Scientist: The target is the CRISPR-associated endonuclease Cas2 from Azotobacter: MTPATYLLCYDIRDPRRLNRVFRACCKVAVPYQYSVFVLTATRDELDALVRHIARLIDENEDDVRVYRLHAPQSIQRLGEAVLPHEIVALR
The starting antibody Fv, with heavy chain HC and light chain LC, is: VH: QVQLQQSGGGLVQPGGSMKIFCAASGFTNNLKEMDWVRQSPEKGLEWVAEIIKFKSLQETYYAESVKGRFTITRDDSKSRMSLQMNSLRAEDTGIYYCSGFDDGVFYWGQGTTVTVSS VL: DIQLTQTPLSLPVSLGDQASISCRSSQSVIDLEDDNELHWYLQKPGQSPKLLIYKVSKRFSGVPDRFSGSGSGTDFTLKISSVEAEDLGVYFCSQSLYRPTFGGGTKLEIK

Predicted starting complex, target first:
């Protein structure tokens, strides 16, 4: 019910799987940097995304991790990197 | 090719406990998504529990009717899933199927009957 | 949870008839890749459900082409162009967008 902030990170070997995961994440989350997304979601919305990603990836080649950010203001940003849909998570 | 072999089940009294098992074979990878679904004449097919497991990621989900009483567990070293059922009630009676998702398709075990009766 | 409503609950037919079964979902079953996660199963007596059609219209391996599926979003239909004896049983729709849910079933039986 109550939305929370999550950091979703992945390392995907196959370019086609990588693109599919990226496009799916873009529908519900904002890219923070390459292969890293920030998601503000209810638990059910997170579970739906995780289920979808789990169905796409190869257990032997790929890795996906999700972290809940209890204190988003602790995120530090260095440099002037430009991300497609940049979020200032510390706001 | 792909097989889910179930074991366990049987008769148990209300308030009792039982554990049922599902063993997977023929999959090229460990199944990342596995479920328990039960069937009864009164309610038809009813989802019970799910485990999604991939390396360090593990999430479990339960139907409200079983939450707190049932526990789904997976042993990756044996490609095996179990459902521990505690505080059983008459309405838990049914045929329990395990299922696994692989490449767009749910595969189903043969079913195991759980009967909760005095 | 996504509720699936099947109609009819019972469908008596003669062999060779066309049969049509409806499934309606309480909300869209379209996933993050724009696929409809709606599937059809046949359960024969004493057996587990067997997949017929996945993602609305894709026939599973070994399923005859007399089975076809259509629909999008919330309204879905399974059709059997000419019913054979081996087609008798209970048909279920199911969604896999979220935790799986199932329709109440449609029994296809001889008149």
């Amino acid at each position: 019910m109550t939305p929370a902030t999550y950091l979703l990170c992945y390392d995907i070997r196959d370019p086609r799987r990588l693109n599919r995961v990226f496009r799916a994440c873009c529908k519900v989350a904002v890219p923070y940097q390459y292969s890293v997304f920030v998601l503000t979601a209810t638990r059910d919305e997170l579970d739906a995304l995780v289920r979808h990603i789990a169905r796409l990836i190869d257990e032997n080649e790929d890795d996906v991790r999700v972290y809940r950010l209890h204190a988003p203001q602790s995120i530090q940003r260095l440099g002037e990197a430009v991300l497609p849909h940049e979020i200032v998570a510390l706001r | 090719q792909v097989q889910l072999q179930q074991s366990g089940g049987g008769l148990v009294q209300p308030g009792g406990s039982m554990k049922i098992f599902c063993a997977a074979s023929g999959f090229t990878n460990n199944l990342k998504e596995m479920d328990w679904v039960r069937q009864s004449p009164e309610k038809g097919l009813e989802w019970v529990a799910e485990i999604i497991k991939f390396k360090s990621l593990q999430e479990t989900y339960y139907a409200e009717s079983v939450k707190g009483r049932f526990t789904i567990t997976r042993d990756d070293s044996k490609s095996r899933m179990s459902l521990q059922m505690n505080s059983l009630r008459a309405e838990d009676t049914g045929i329990y199927y395990c299922s696994g998702f692989d490449d767009g398709v749910f595969y189903w075990g043969q079913g195991t009957t759980v009967t909760v009766s005095s | 949870d996504i509720q699936l409503t099947q109609t009819p609950l019972s469908l008596p037919v003669s062999l060779g008839d066309q049969a049509s079964i409806s499934c309606r979902s309480s909300q869209s079953v379209i996933d993050l890749e724009d696929d409809n996660e709606l599937h059809w199963y046949l359960q024969k007596p004493g057996q587990s459900p067997k997949l017929l059609i996945y993602k609305v219209s894709k026939r599973f391996s070994g399923v005859p082409d007399r089975f076809s599926g259509s629909g999008s979003g919330t309204d879905f239909t399974l059709k059997i162009s000419s019913v054979e004896a081996e087609d008798l049983g209970v048909y279920f729709c199911s969604q896999s967008l979220y935790r799986p849910t199932f329709g109440g079933g449609t029994k296809l039986e001889i008149k």
Where does it sit?

Colleague: On a largely helical face spanning target R20 to V28 and R43 to L56, plus the loop and strand running on to V66. Numbering is sequential along each chain, and residues without HC or LC are the target's. All structures and effects here are predictions, with no binding measurements behind them.

Scientist: What does LC D31N in CDR-L1 do?

Colleague: Predicted binding is essentially unchanged. Asparagine rests against H52 just as aspartate does, so the charge seems dispensable. The starting design remains the reference.

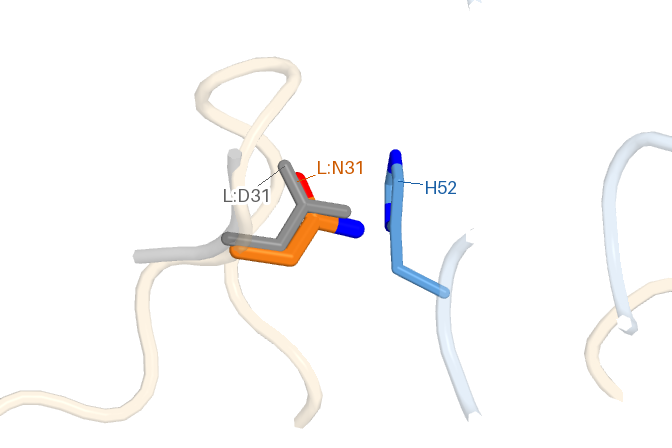
LC D31N beside target H52, with the old side chain gray, the new one orange and target residues blue. Here and below, any dashes link polar atoms that lie close in one sampled model; only those that persist from model to model count as bonds in the text.

Scientist: And HC F54M/F101Y with LC R99P?

Colleague: That variant is predicted to diminish binding sharply. In the reference, HC F54 lies against I57 and E59, HC F101 against R55, and LC R99 pairs with D44. The variant has no reliable placement, and no single replacement can be blamed.

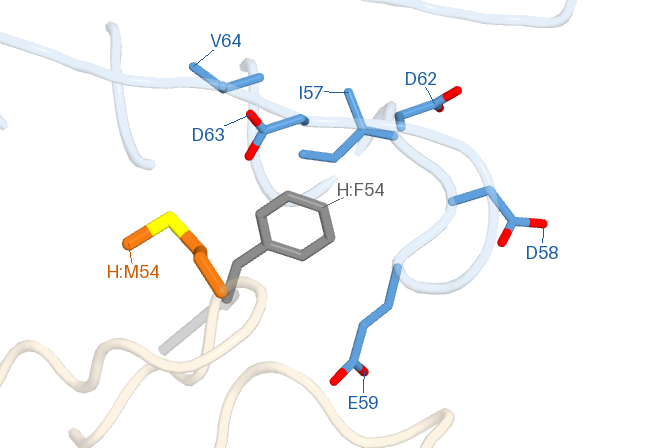
HC F54M, overlaid on the earlier pose, near target I57, E59 and V64.

Scientist: What about HC F101Q/F106E with LC E33D?

Colleague: It is predicted to diminish binding greatly, leaving the pose uncertain. Both CDR-H3 rings by R55 go, though HC F106 only grazes it. LC E33 forms a salt bridge with R20, hydrogen-bonds to H52 and touches L56, which the shorter aspartate may struggle to match.

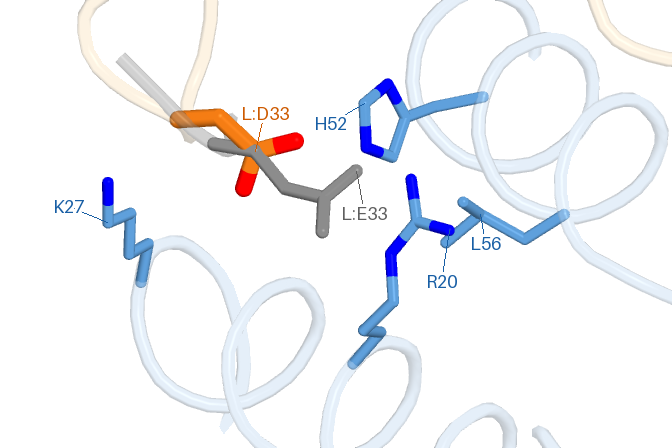
LC E33D on the earlier pose, with target R20, K27, H52 and L56.

Scientist: HC N30K with LC D31P?

Colleague: The pair is predicted to diminish binding severely, with no dependable pose. HC N30 contacts E59, partly through a backbone hydrogen bond. Proline might distort CDR-L1 beside H52, but the two effects cannot be separated.

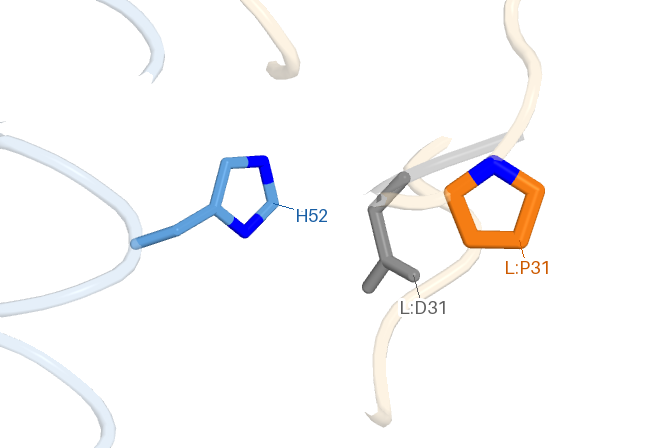
LC D31P beside target H52.

Scientist: How does HC E33R in CDR-H1 fare?

Colleague: This replacement alone is predicted to diminish binding drastically. The glutamate forms salt bridges with R51 and R55. Arginine would probably repel both, and no convincing complex emerges.

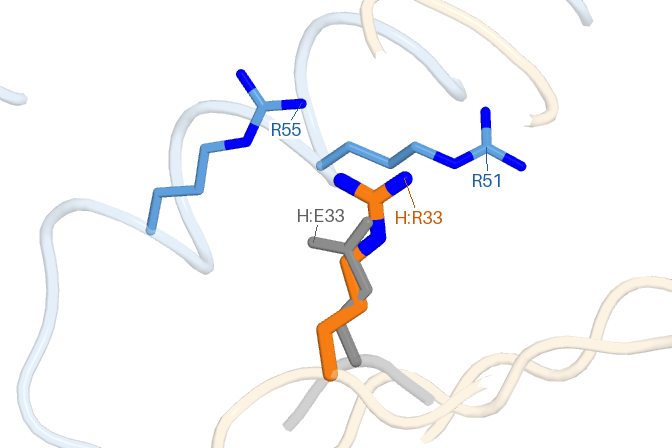
HC E33R with target R51 and R55.

Scientist: HC F101Y with LC Y98G?

Colleague: Together they are predicted to diminish binding greatly, and the placement is unresolved. Tyrosine keeps a ring available for R55, whereas glycine removes the one covering A48 and may loosen CDR-L3. Either could contribute.

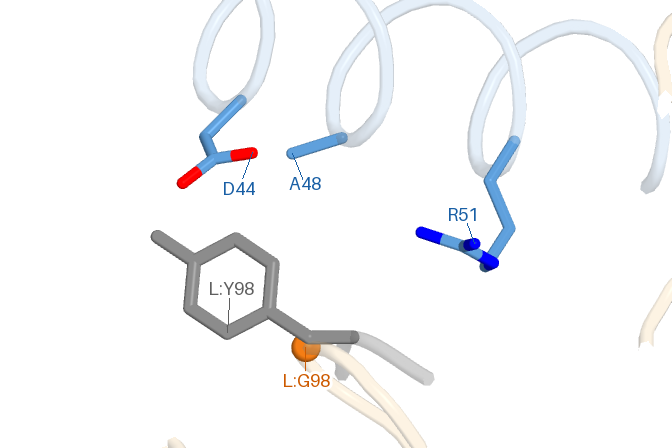
LC Y98G on the earlier pose, near target D44, A48 and R51.

Scientist: What happens with LC D34L?

Colleague: It is predicted to diminish binding steeply. Leucine cannot reproduce the aspartate's salt bridge to K27. The pose becomes unreliable, suggesting that this pairing helps anchor CDR-L1.

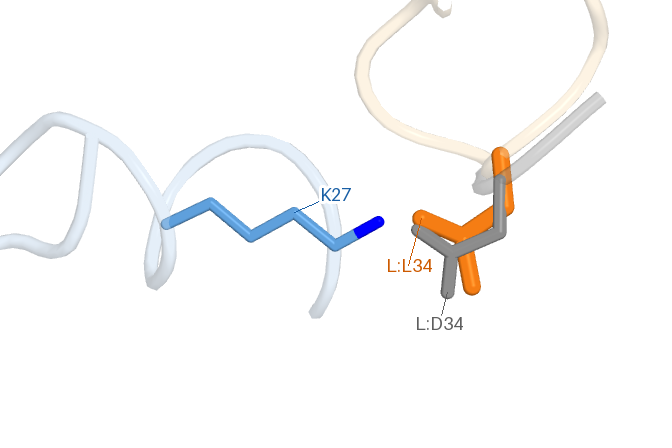
LC D34L beside target K27.

Scientist: And HC L57I with LC E33L/Y98F?

Colleague: That combination is predicted to diminish binding heavily, without a settled pose. HC L57 only brushes V50 and V64, and phenylalanine retains a ring for A48. Losing LC E33's polar bonds to R20 and H52 is a plausible, unproven cause.

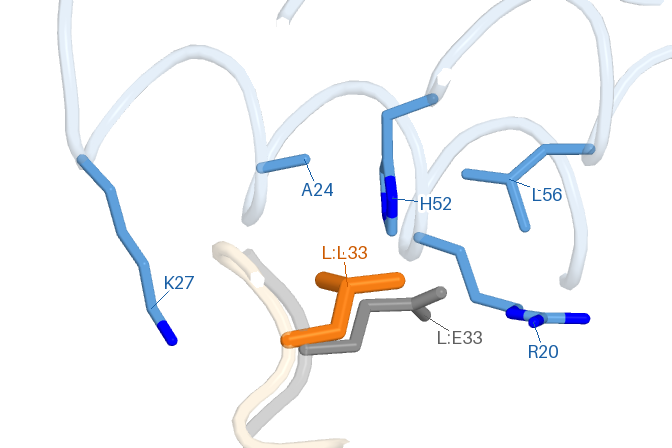
LC E33L on the earlier pose, with target R20, H52 and L56.

Scientist: What of HC E50D/F101Y?

Colleague: This pair is predicted to boost binding, and becomes the reference. The shorter acid still pairs with R51, and tyrosine still lies against R55. In CDR-H2, HC S56 gains a backbone hydrogen bond to D63 and HC L57 reaches V66, while hydrogen bonds from HC K55 to D62 and HC Y61 to D47 disappear. The loop may seat better, though neither replacement earns individual credit.

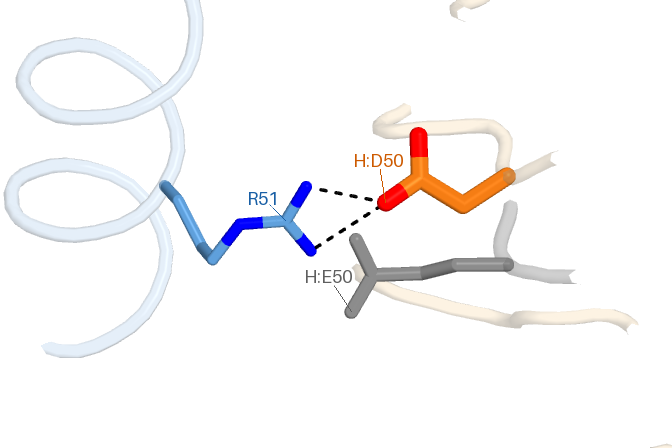
HC E50D beside target R51.

Scientist: LC R99P on its own?

Colleague: It is predicted to diminish binding. Proline gives up the D44 salt bridge and makes no lasting contact. LC Y98 now touches R51, but HC K55 loses D63, and HC S56 loses its hydrogen bonds to D63 and R65, so the disturbance appears to cross the interface.

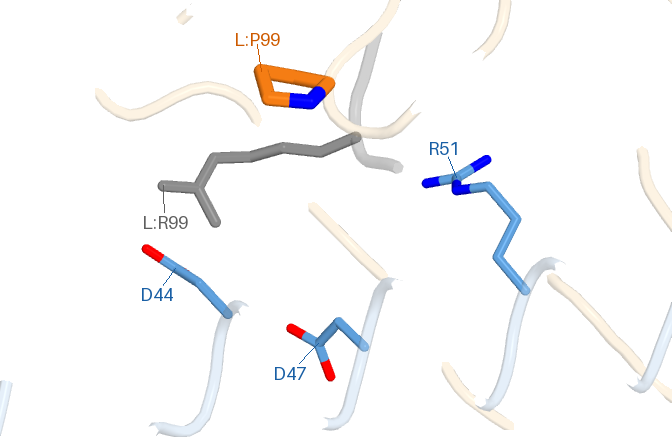
LC R99P near target D44, D47 and R51.

Scientist: How about HC D50E/E59P/F106D?

Colleague: The three are predicted to diminish binding sharply, with no trustworthy pose. Glutamate at HC 50 has already paired with R51, so suspicion falls more on proline, which removes HC E59's salt bridge to R43, or on losing the HC F106 ring near R55.

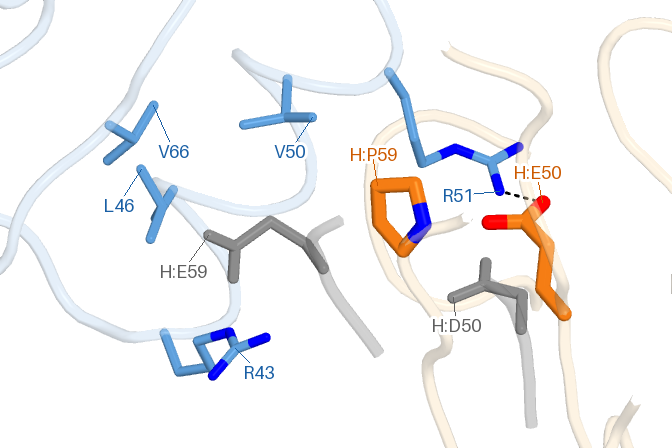
HC D50E/E59P with target R43, V50 and R51.

Scientist: HC I52W in CDR-H2?

Colleague: This one is predicted to diminish binding greatly. Isoleucine fits against V50 and R51, where tryptophan is probably too bulky, and the antibody finds no clear position.

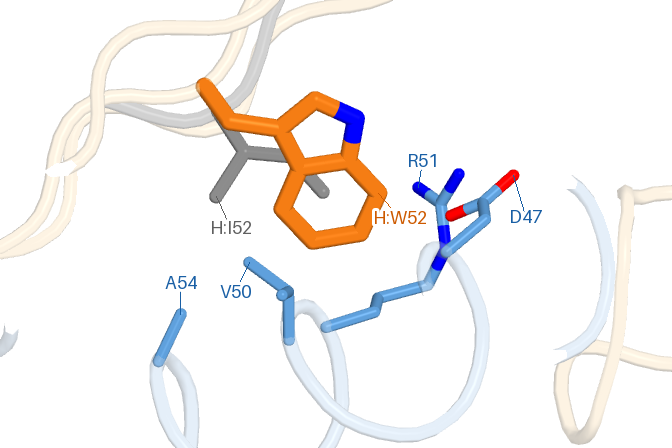
HC I52W on the earlier pose, with target D47, V50, R51 and A54.

Scientist: And LC P100K in CDR-L3?

Colleague: It is predicted to boost binding, so it is carried forward. Neither proline nor lysine touches the target consistently, but HC Y61 regains its hydrogen bond to D47 and HC F106 settles against R55. Local contacts don't explain the gain, which may come from a change in loop shape.

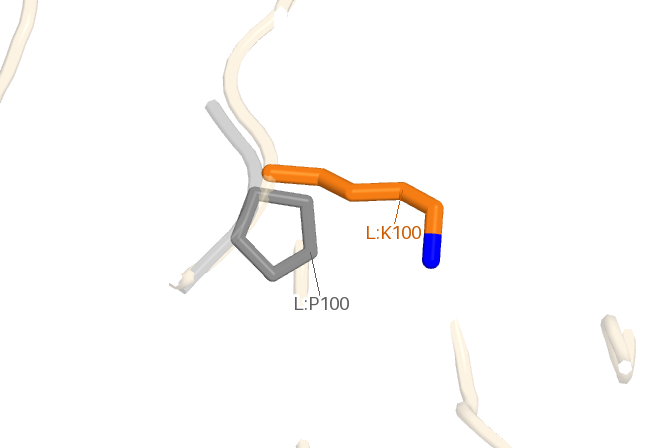
LC P100K, with no target residue close enough to draw.

Scientist: What does HC K32M do?

Colleague: It is predicted to diminish binding substantially. The lysine lies along A54 and I57 and hydrogen-bonds to the I57 backbone. Methionine, similar in length but lacking the amino group, holds no steady contact, and the antibody shifts pose. That hydrogen bond may help locate CDR-H1.

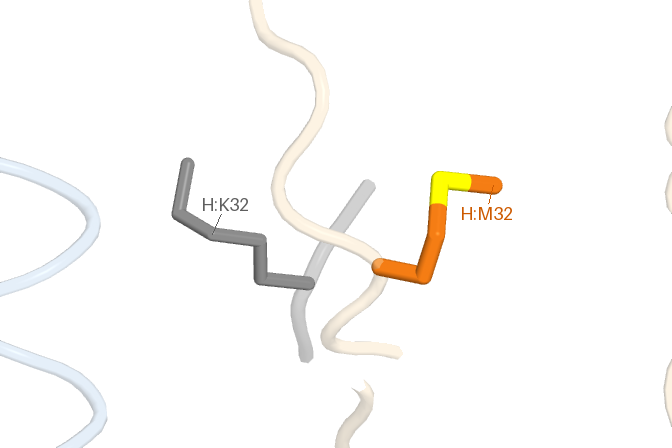
HC K32M, with the old binder overlaid on the new pose and no target residue near enough to show.

Scientist: HC N30R/D50E/F54M?

Colleague: These are predicted to boost binding, giving a new reference. Arginine keeps the contact with E59, and the restored glutamate still pairs with R51. Methionine covers A54, I57 and V64, giving up phenylalanine's contact with V50, which HC L57 picks up. HC E33 packs against R51, although HC F106 leaves R55 and LC K100 now sits near the like-charged R51. A flexible methionine may suit this hydrophobic patch, but the credit belongs to the set.

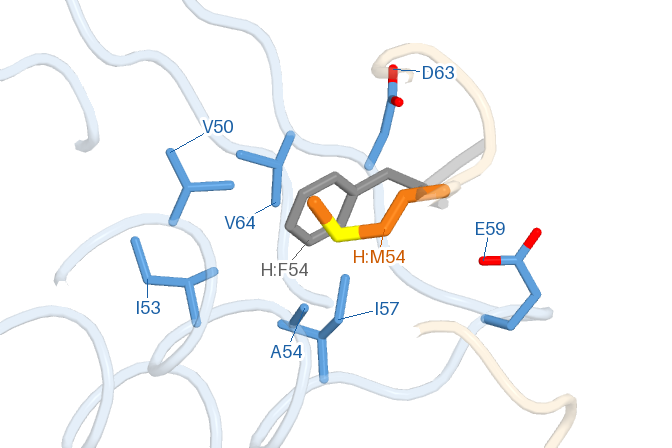
HC F54M among target V50, A54, I57 and V64.

Scientist: What about HC S56R with LC D34Y/K100D?

Colleague: That is predicted to diminish binding severely, leaving the pose in doubt. Arginine replaces a small serine that hydrogen-bonds to D63 and touches the positive R65. Tyrosine removes the K27 salt bridge, as leucine did. Aspartate at LC 100 looks a better match for nearby R51 and R55, but any benefit is hidden in this combination.

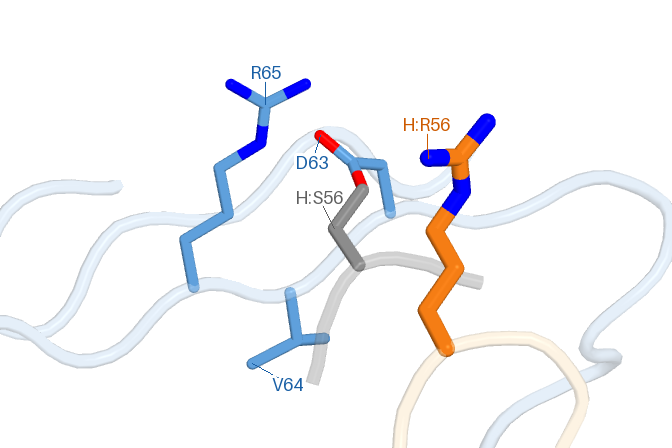
HC S56R beside target D63, V64 and R65.

Scientist: And LC D31E?

Colleague: It is predicted to diminish binding. Glutamate hydrogen-bonds to H52 where aspartate simply packs, and LC E33 adds packing against R20, so the contacts don't account for the decline.

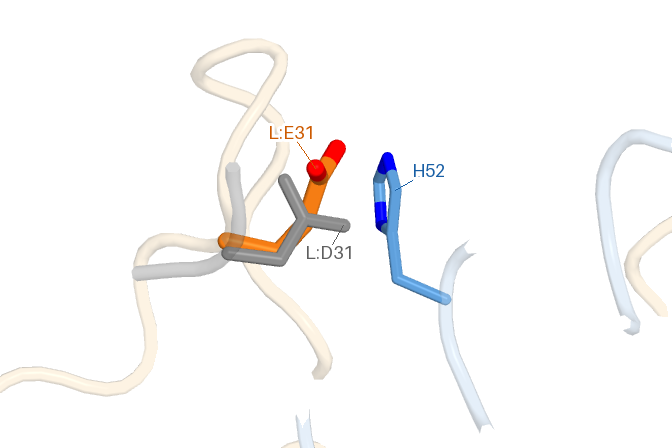
LC D31E beside target H52.

Scientist: Which design comes out best overall?

Colleague: The one carrying HC N30R/F54M/F101Y and LC P100K, with HC 50 back at glutamate. It has a confidently modelled interface and is predicted to bind far better than the start: VH: QVQLQQSGGGLVQPGGSMKIFCAASGFTNRLKEMDWVRQSPEKGLEWVAEIIKMKSLQETYYAESVKGRFTITRDDSKSRMSLQMNSLRAEDTGIYYCSGYDDGVFYWGQGTTVTVSS VL: DIQLTQTPLSLPVSLGDQASISCRSSQSVIDLEDDNELHWYLQKPGQSPKLLIYKVSKRFSGVPDRFSGSGSGTDFTLKISSVEAEDLGVYFCSQSLYRKTFGGGTKLEIK

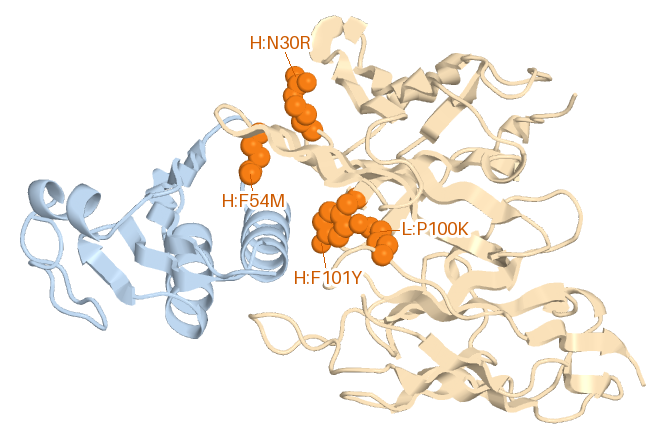
The final complex, target pale blue and binder pale orange, with side chains that differ from the start as orange spheres.

Scientist: So what does this target want from a binder?

Colleague: The predictions favor acids facing its positive residues. The evidence is clearest for HC E33 at R51 and R55, and LC D34 at K27. HC E50 or D50 at R51, HC E59 at R43 and LC E33 at R20 fit that pattern, though none is tested alone. They also favor LC R99 opposite D44 and HC K32 reaching the I57 backbone.

The best design puts medium-sized hydrophobic side chains at HC 52, 54 and 57 against the stretch from V50 to V66, a small polar HC S56 by D63, and aromatic rings at HC 101 and LC 98 against R55 and A48. At LC 100, lysine is preferred to proline, apparently indirectly. Avoid reversing or removing the charge pairs, adding bulk at HC 52, putting methionine at HC 32, or lengthening LC D31 to glutamate.